The target is an HNH endonuclease signature motif containing protein from Enterobacterales.

Target sequence: MTLWKQTQYVNYEVSSNGEVRNTKTGNYLTQSYSKSNGYYKVTLTVYEDGKSKSYPIETHRLVAETFLSKPQTNKRLVVDNINSDKRDNNISNLQWITYSENSCKAVRKKQNEPRLTPVQKDEVKALYTGGMSCINITLFMNEKYNRSTHRQTYTKVAKDN

Starting minibinder sequence: SSELYRLVREARISLREAGASEDLINDVVNTLRRIVRKGISPRSFRLIIPLVERYKFSDDDLRLFTRIFLRNL

Here is the predicted structure of the unmutated complex.
């Protein structure tokens, strides 16, 4: 059963599944994908004193701020996608965690990352020979193989004999 | 030109053999045509064709590669 709640932004509701709608028009908002951090975003337009103001906000943050109770703490809080899928903004997949807890989660994932295989190293060299920059090789290889490897590693492989 | 036509034909054949969907093949071909229209050499993009089979590019991998190329035009 999908729940809808009014956000802090006038005329906008968010669903328990991460959908966003304008309550005056009934229209669902198109969500854009941020290439820099991998989160979906919406832009909310609010009219104040006869002026319009646009609020770009990450969808997972809007959902969490609307549906979830924040822990009472002085520590900095961030919203975490529990299964690490940044596209899954269901309330069951979102939680408030401290910044330090989020950093520990990322470190634990990286510690378990295997070394590049000989085939993957050869792929890096082939992409580089084909004219792809090391920045773009990093984006491609990390997405394809679900990795968090630093550009310096790919640069060394691309330029190695 | 005849170079572009030949490259498009080779790309369609190779991607079809690798199991790419027709929609994905059309996206790749359209990207290649766009590169050539901008006066940029298609040489780097042509090199992807043999890599798809050798390194097991999925449809998502090929779409990612294509978007990266477009971003750097």
């Amino acid at each position: 059963m999908t729940l809808w709640k009014q956000t802090q932004y006038v005329n906008y509701e968010v669903s328990s599944n991460g959908e966003v709608r304008n309550t005056k028009t009934g229209n669902y908002l198109t969500q854009s994908y941020s290439k820099s951090n991998g989160y979906y975003k919406v832009t909310l337009t609010v009219y104040e004193d006869g002026k319009s103001k646009s609020y770009p906000i990450e969808t997972h943050r809007l959902v969490a701020e609307t549906f979830l109770s924040k822990p009472q703490t002085n520590k900095r809080l961030v919203v975490d996608n529990i299964n690490s899928d940044k596209r899954d903004n269901n309330i069951s997949n979102l939680q408030w965690i401290t910044y330090s807890e989020n950093s520990c989660k990322a470190v634990r994932k990286k510690q378990n990352e295997p070394r590049l295989t000989p085939v993957q190293k050869d792929e890096v060299k082939a992409l580089y020979t084909g004219g792809m920059s090391c920045i773009n090789i990093t984006l491609f290889m990390n997405e394809k193989y679900n990795r968090s490897t630093h550009r310096q590693t790919y640069t060394k492989v691309a330029k190695d004999n | 030109s005849s170079e572009l036509y030949r490259l498009v034909r080779e790309a369609r054949i190779s991607l079809r053999e690798a199991g790419a969907s027709e929609d994905l093949i059309n996206d790749v071909v359209n990207t290649l045509r766009r590169i050539v229209r901008k006066g940029i050499s298609p040489r780097s993009f042509r090199l992807i064709i043999p890599l798809v089979e050798r390194y097991k590019f999925s449809d998502d991998d090929l779409r990612l590669f294509t978007r990266i190329f477009l971003r750097n035009l």

All the structures and binding effects described here come from computation, and none has been measured.

The first candidate makes four changes to the binder: Y55L, F57Y, I68A and R71D. Tyr55, on helix 3, lies against target Val119, Asp122 and Glu123 and hydrogen-bonds to Asp122, while Phe57, in the following loop, touches target Phe140. On helix 4, Ile68 meets target Met132, Asn136 and Phe140, and Arg71 sits near the target's like-charged Lys35. This variant is predicted to lose affinity, and no reliable pose emerges. Trimming two contact residues may outweigh any relief of charge repulsion, but the four effects cannot be separated. The starting sequence remains the working design.

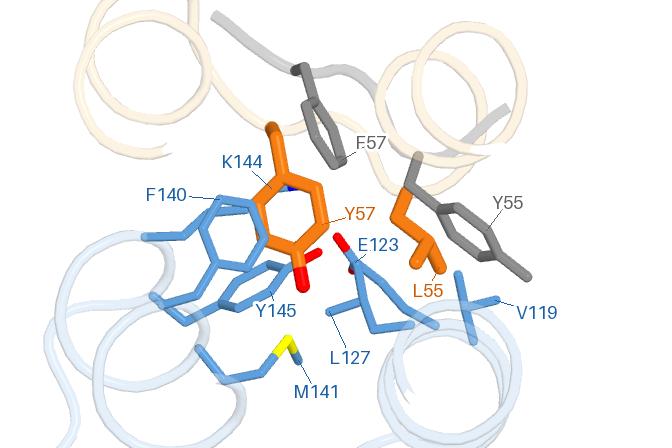
Y55L and F57Y overlaid on the earlier pose, with old side chains in gray, new ones in orange, and target residues including Val119, Glu123 and Phe140 in blue. Only one of the repeated predictions is pictured each time, with dashes for its possible hydrogen bonds; the text counts only contacts that most of the models share.

Y55N alone replaces the ring lying along target Val119, Asp122 and Glu123 with a short amide. With it, the binder likely ranks below the working design. The model cannot place it with confidence. Asparagine can still form hydrogen bonds, but presumably lacks the reach and broad packing face of tyrosine.

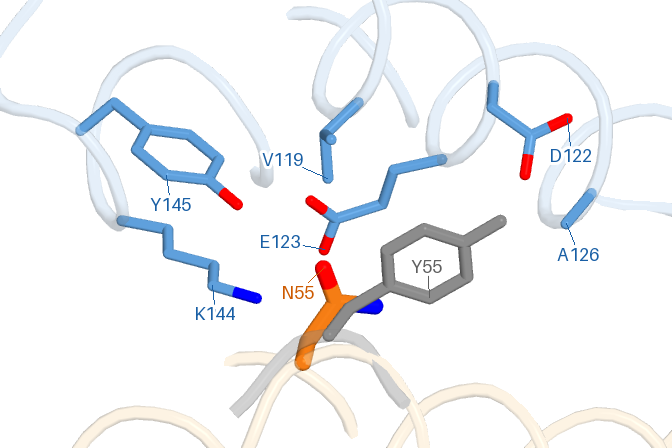
Y55N overlaid on the earlier pose, near target Val119, Asp122, Glu123 and Ala126.

R54E reverses the charge of the neighboring helix 3 residue, an arginine that forms a salt bridge with target Asp122. The change is a predicted loss for binding. There is no dependable pose to inspect, but a carboxylate would probably be repelled by the target's acidic pair, Asp122 and Glu123.

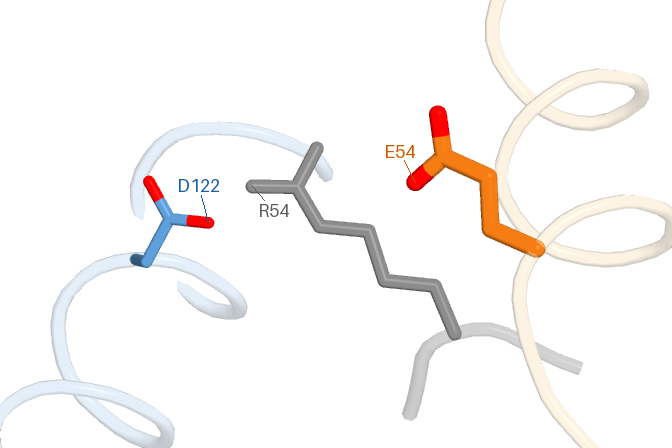
R54E overlaid on the earlier pose, beside target Asp122.

The next candidate combines D23E and T31S on helix 2, P50A on helix 3 and L73Q at the C-terminus. None of the original residues is in steady contact with the target. Computed binding after these changes is stronger, and all four enter the working design. The new side chains also stay off the interface, but binder Leu47 now reaches target Thr129, binder Leu51 reaches target Leu127, and the backbone of binder Ile68 hydrogen-bonds to target Asn136. Binder Asp61 loses touch with target Phe140. Removing a proline may let helix 3 sit more regularly, though no single change can be credited.

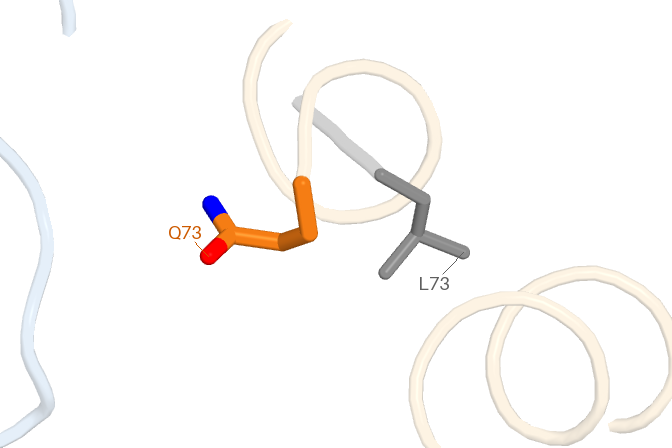
L73Q, with no target residue near enough to draw.

I68R puts a long, charged side chain on helix 4, where isoleucine now rests against target Lys35, Leu139 and Phe140. The variant is expected to lose a great deal of affinity, and its placement becomes uncertain. A positive charge probably fits badly between two hydrophobic side chains and a lysine.

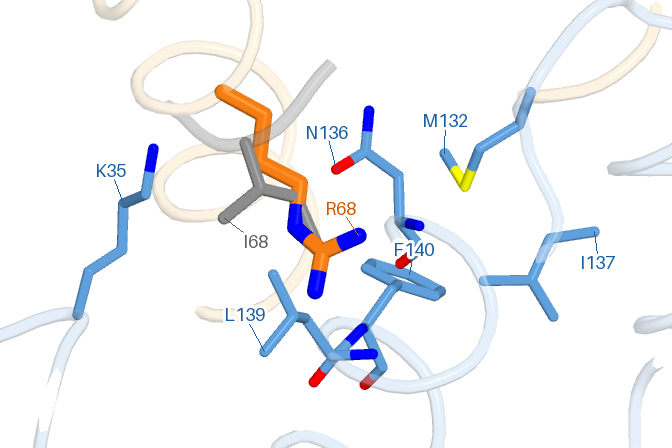
I68R overlaid on the earlier pose, among target Lys35, Asn136, Leu139 and Phe140.

D61Y replaces a helix 4 aspartate that lies against target Lys144 and forms a salt bridge with it. With this change, the binder is predicted to rank far below the working design. No clear binding mode is found. Tyrosine gives up the charge pairing, and its ring may also be too large for the space.

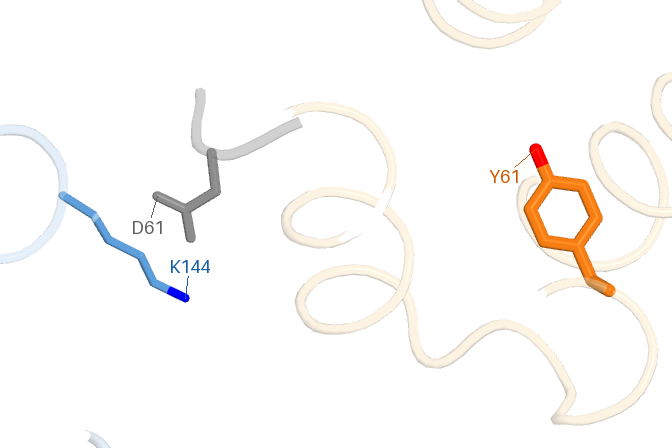
D61Y overlaid on the earlier pose, beside target Lys144.

One turn along the same helix, L64F enlarges a leucine that touches target Tyr33, Phe140 and Glu143. The change is a large computed loss for binding and leaves no trustworthy pose. Both side chains are hydrophobic, so shape is the likelier problem: a flat, rigid ring may not settle where the branched leucine does.

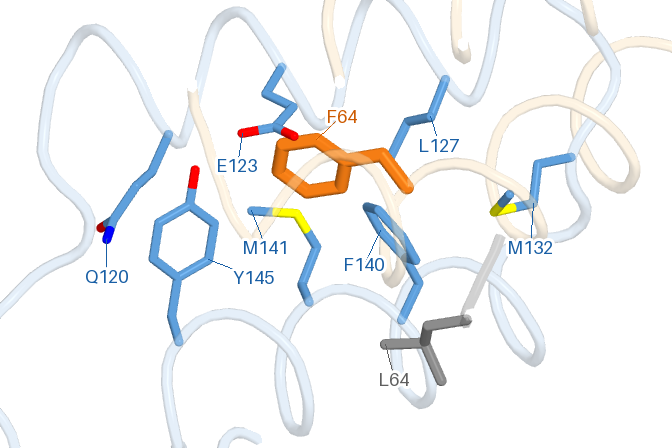
L64F overlaid on the earlier pose, with target residues including Leu127, Met132 and Phe140.

Y55N is now tried in the working design that carries Ala50, where the tyrosine both contacts and hydrogen-bonds to target Asp122 and Glu123. Predicted binding after the change is much weaker. The complex is again poorly defined, which suggests that a small polar group cannot stand in for the ring in either background.

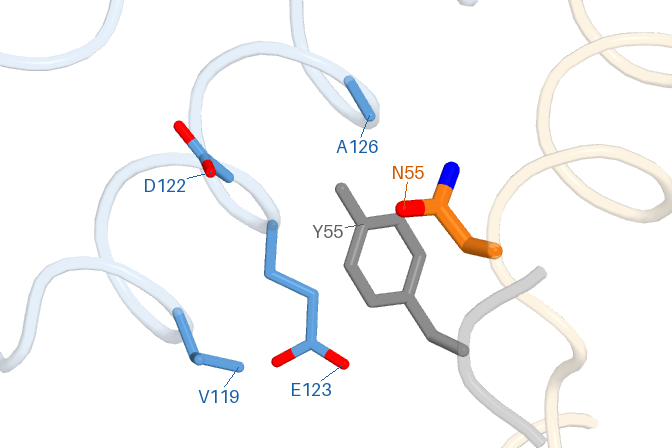
Y55N with target Val119, Asp122, Glu123 and Ala126.

A20V adds two methyl groups to a binder loop residue that has no lasting contact with the target. The variant is predicted to gain affinity and becomes the working design. Val20 does not engage the target either. Elsewhere, binder Asp61 regains target Phe140, while binder Leu47 leaves target Thr129 and Gly130, and binder Leu51 leaves target Leu127. These contacts do not explain the gain; better packing within the binder is one possibility.

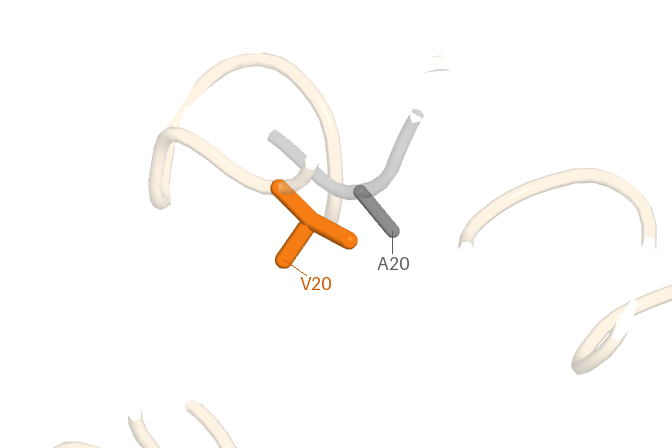
A20V, with no target residue within drawing distance.

I68W brings the largest aromatic side chain to a position where isoleucine nestles against target Asn136, Leu139 and Phe140. With it, the modelled binder ranks far below the working design and finds no convincing pose. As with arginine, the likely difficulty is a side chain too large for a snug site, and hydrophobicity does not appear to compensate.

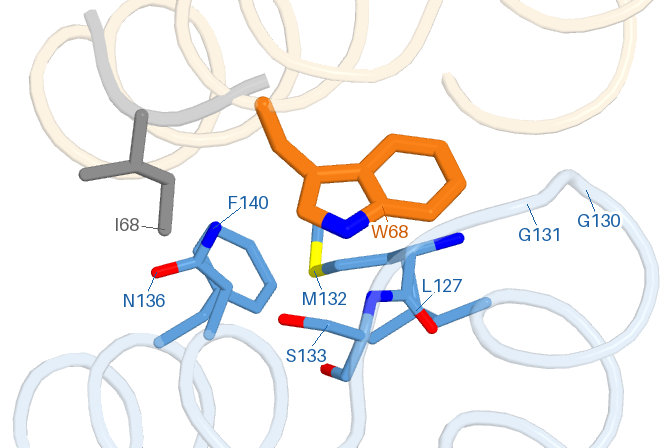
I68W overlaid on the earlier pose, near target Leu127, Met132, Asn136 and Phe140.

L51V, Y55S, F57W and L64Y arrive together. In the working design, Leu51 touches target Ala126, Tyr55 spans target Val119, Asp122, Glu123 and Ala126, Phe57 meets target Phe140, and Leu64 meets target Phe140 and Glu143. The set is a predicted loss for binding. Even so, all four new residues make contact: Val51 adds target Glu123, Ser55 and Trp57 hydrogen-bond to that glutamate, and Tyr64 keeps the leucine's partners. Trp57 also lies against target Leu127, Phe140 and Lys144. Losing the ring at 55 or adding one at 64 may be responsible, given the earlier single changes, but this candidate isolates neither.

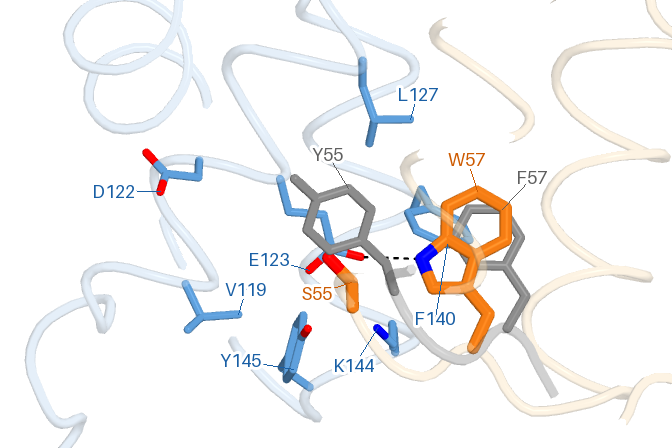
Y55S and F57W with target residues including Glu123, Leu127, Phe140 and Lys144.

D61I swaps the aspartate, at this point resting against target Phe140 and Lys144, for a branched hydrocarbon. Binding after the change is computed to be much weaker, with no well-defined complex. Since both isoleucine and tyrosine fare badly here, the position probably needs a small acidic group near the target lysine, even when a steady salt bridge is not seen.

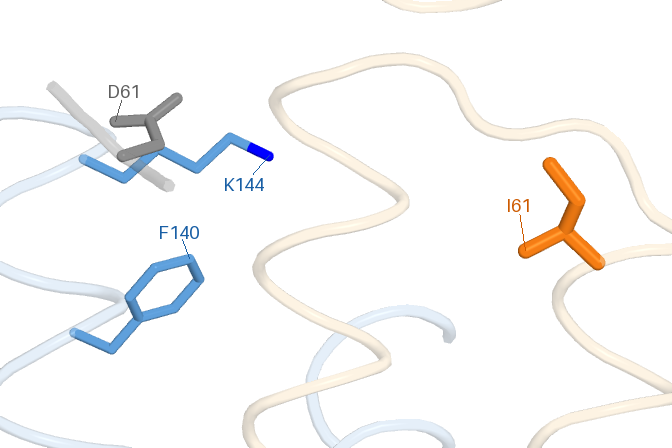
D61I overlaid on the earlier pose, beside target Phe140 and Lys144.

L64F is next made in the Val20 background, where the leucine contacts target Phe140 and Glu143. The variant is expected to lose much of its affinity. This time there is a pose to examine: Phe64 keeps both partners and adds target Tyr33 and Leu139, while binder Leu47 and Leu51 pick up target Gly130 and Leu127, respectively. The added contacts do not account for the loss, though the ring may be making them at the cost of a strained fit.

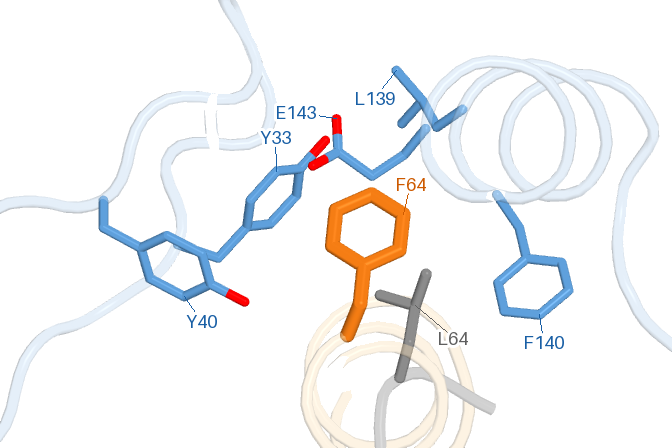
L64F among target Tyr33, Tyr40, Leu139, Phe140 and Glu143.

F57N puts a small polar residue in the loop between helices 3 and 4, replacing a ring that leans on target Phe140. With this change, the binder is predicted to rank far above the working design, and it is carried forward. Asn57 makes no steady target contact, and the pose shifts. Binder Leu47, Leu51 and Arg54 gain contacts with target Thr129, Leu127 and Glu123, respectively, while binder Tyr55 stops packing against target Val119, Asp122 and Ala126. The phenylalanine may have been propping the helices in a less favorable position, or asparagine, which is common in turns, may suit the loop better.

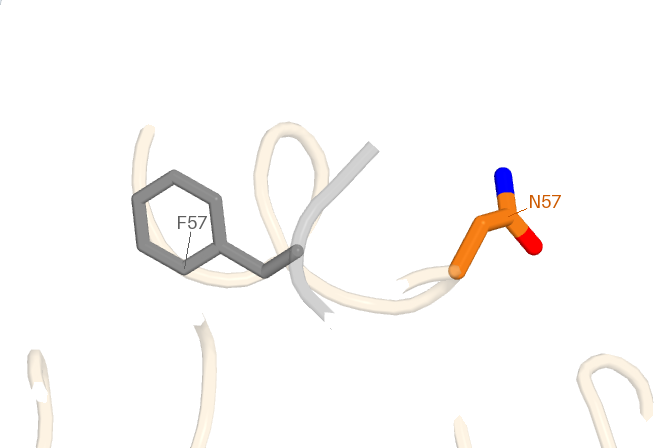
F57N with the old binder laid onto the new pose, and no target residue near enough to draw.

L64Y is now made alone, at a leucine that in the shifted pose touches target Phe140, Glu143 and Lys144. It is a modelled loss for binding. Tyr64 lies against target Leu139, Phe140 and Glu143 and hydrogen-bonds to the Leu139 backbone, but the salt bridge from binder Arg67 to target Glu143 disappears. That trade may contribute, and together with the phenylalanine results it suggests that aromatic rings are too bulky here.

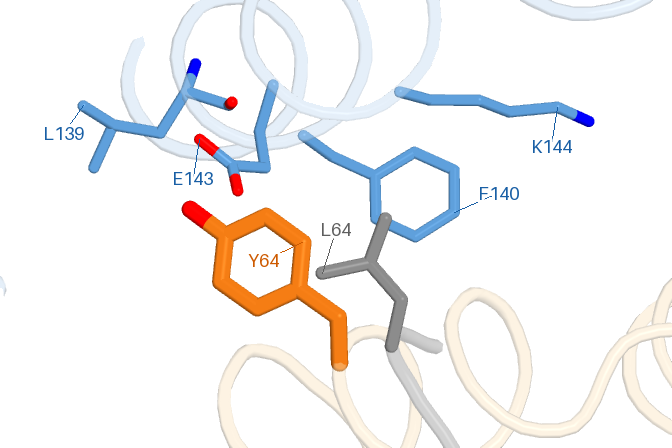
L64Y with target Leu139, Phe140, Glu143 and Lys144.

D59E lengthens an acidic helix 4 residue that has no consistent partner on the target. Predicted binding after the change is about the same, so the working design keeps Asp59. Glu59 finds no partner either, and keeping the same charge outside the interface presumably disturbs little.

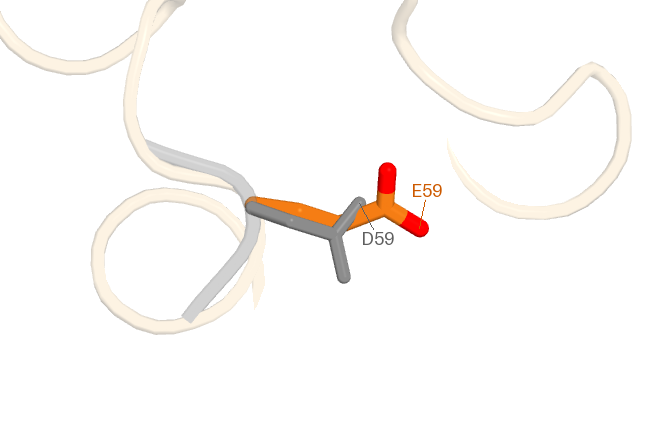
D59E, with no target residue close enough to show.

L47N exchanges a helix 3 leucine that touches target Thr129 for a polar side chain of similar size. The variant is expected to keep roughly the affinity of the working design, and Leu47 stays. Asn47 touches the same threonine, so this contact seems to depend little on hydrophobicity.

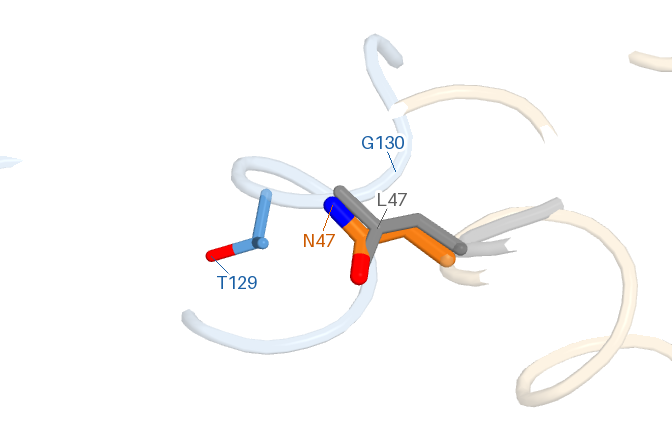
L47N beside target Thr129 and Gly130.

I68N makes a similar exchange on helix 4, where isoleucine sits against target Asn136, Leu139 and Phe140. With it, the binder is computed to rank far below the working design. Asn68 makes only a backbone hydrogen bond to target Asn136, and binder Phe65 loses its contact with target Phe140. A polar amide probably cannot hold this hydrophobic patch. Taken with arginine and tryptophan, the result suggests that position 68 has to be both compact and nonpolar.

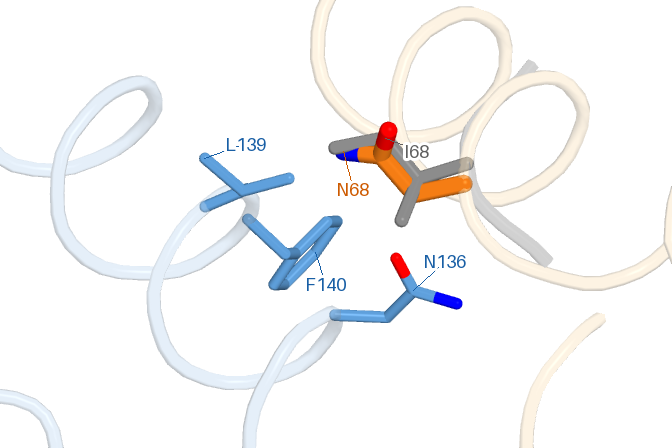
I68N with target Asn136, Leu139 and Phe140.

The best design overall is the F57N candidate, which also carries A20V, D23E, T31S, P50A and L73Q. It is predicted to bind far better than the starting design, with a confidently modelled interface.

Final sequence: SSELYRLVREARISLREAGVSEELINDVVNSLRRIVRKGISPRSFRLIIALVERYKNSDDDLRLFTRIFLRNQ

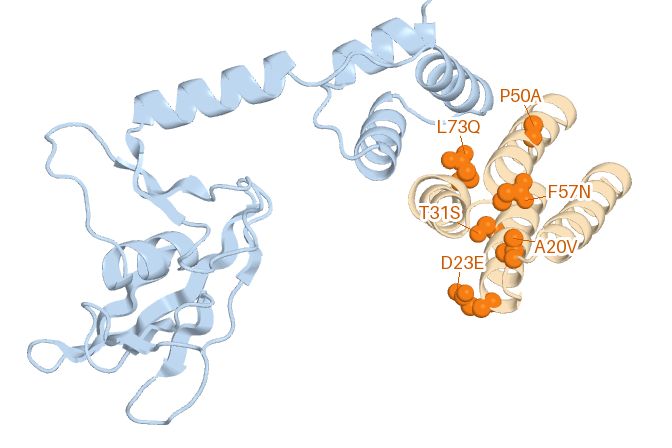
The whole final complex, with the target in pale blue, the binder in pale orange and the side chains that differ from the start as orange spheres.

The predictions favor a binder that lays helices 3 and 4 over the hydrophobic surface formed by target Leu127, Met132, Leu139 and Phe140. On helix 4, they favor medium-sized aliphatic side chains, Leu64 and Ile68, against target Phe140. Binder Phe65 and Phe69, neither of which is varied, extend the packing to target Met132. On helix 3, Leu51 covers target Ala126 and Leu127, and tyrosine is preferred at 55, where it ends up against target Leu127 and Phe140 and hydrogen-bonded to target Glu123. Complementary charges border this core: binder Asp61 pairs with target Lys144, binder Arg67 pairs with target Glu143, and binder Arg54 lies against target Glu123.

At loop position 57, the predictions strongly prefer asparagine to phenylalanine, even though it gives up a contact. Other changes outside the interface can also help, and position 47 tolerates a polar residue. They disfavor aromatic rings at 64, bulky or polar residues at 68, hydrophobic replacements for Asp61, a negative charge at 54 and a small polar side chain at 55. On this target, modelled binding seems to follow the fit of each side chain more closely than the number of residues it touches.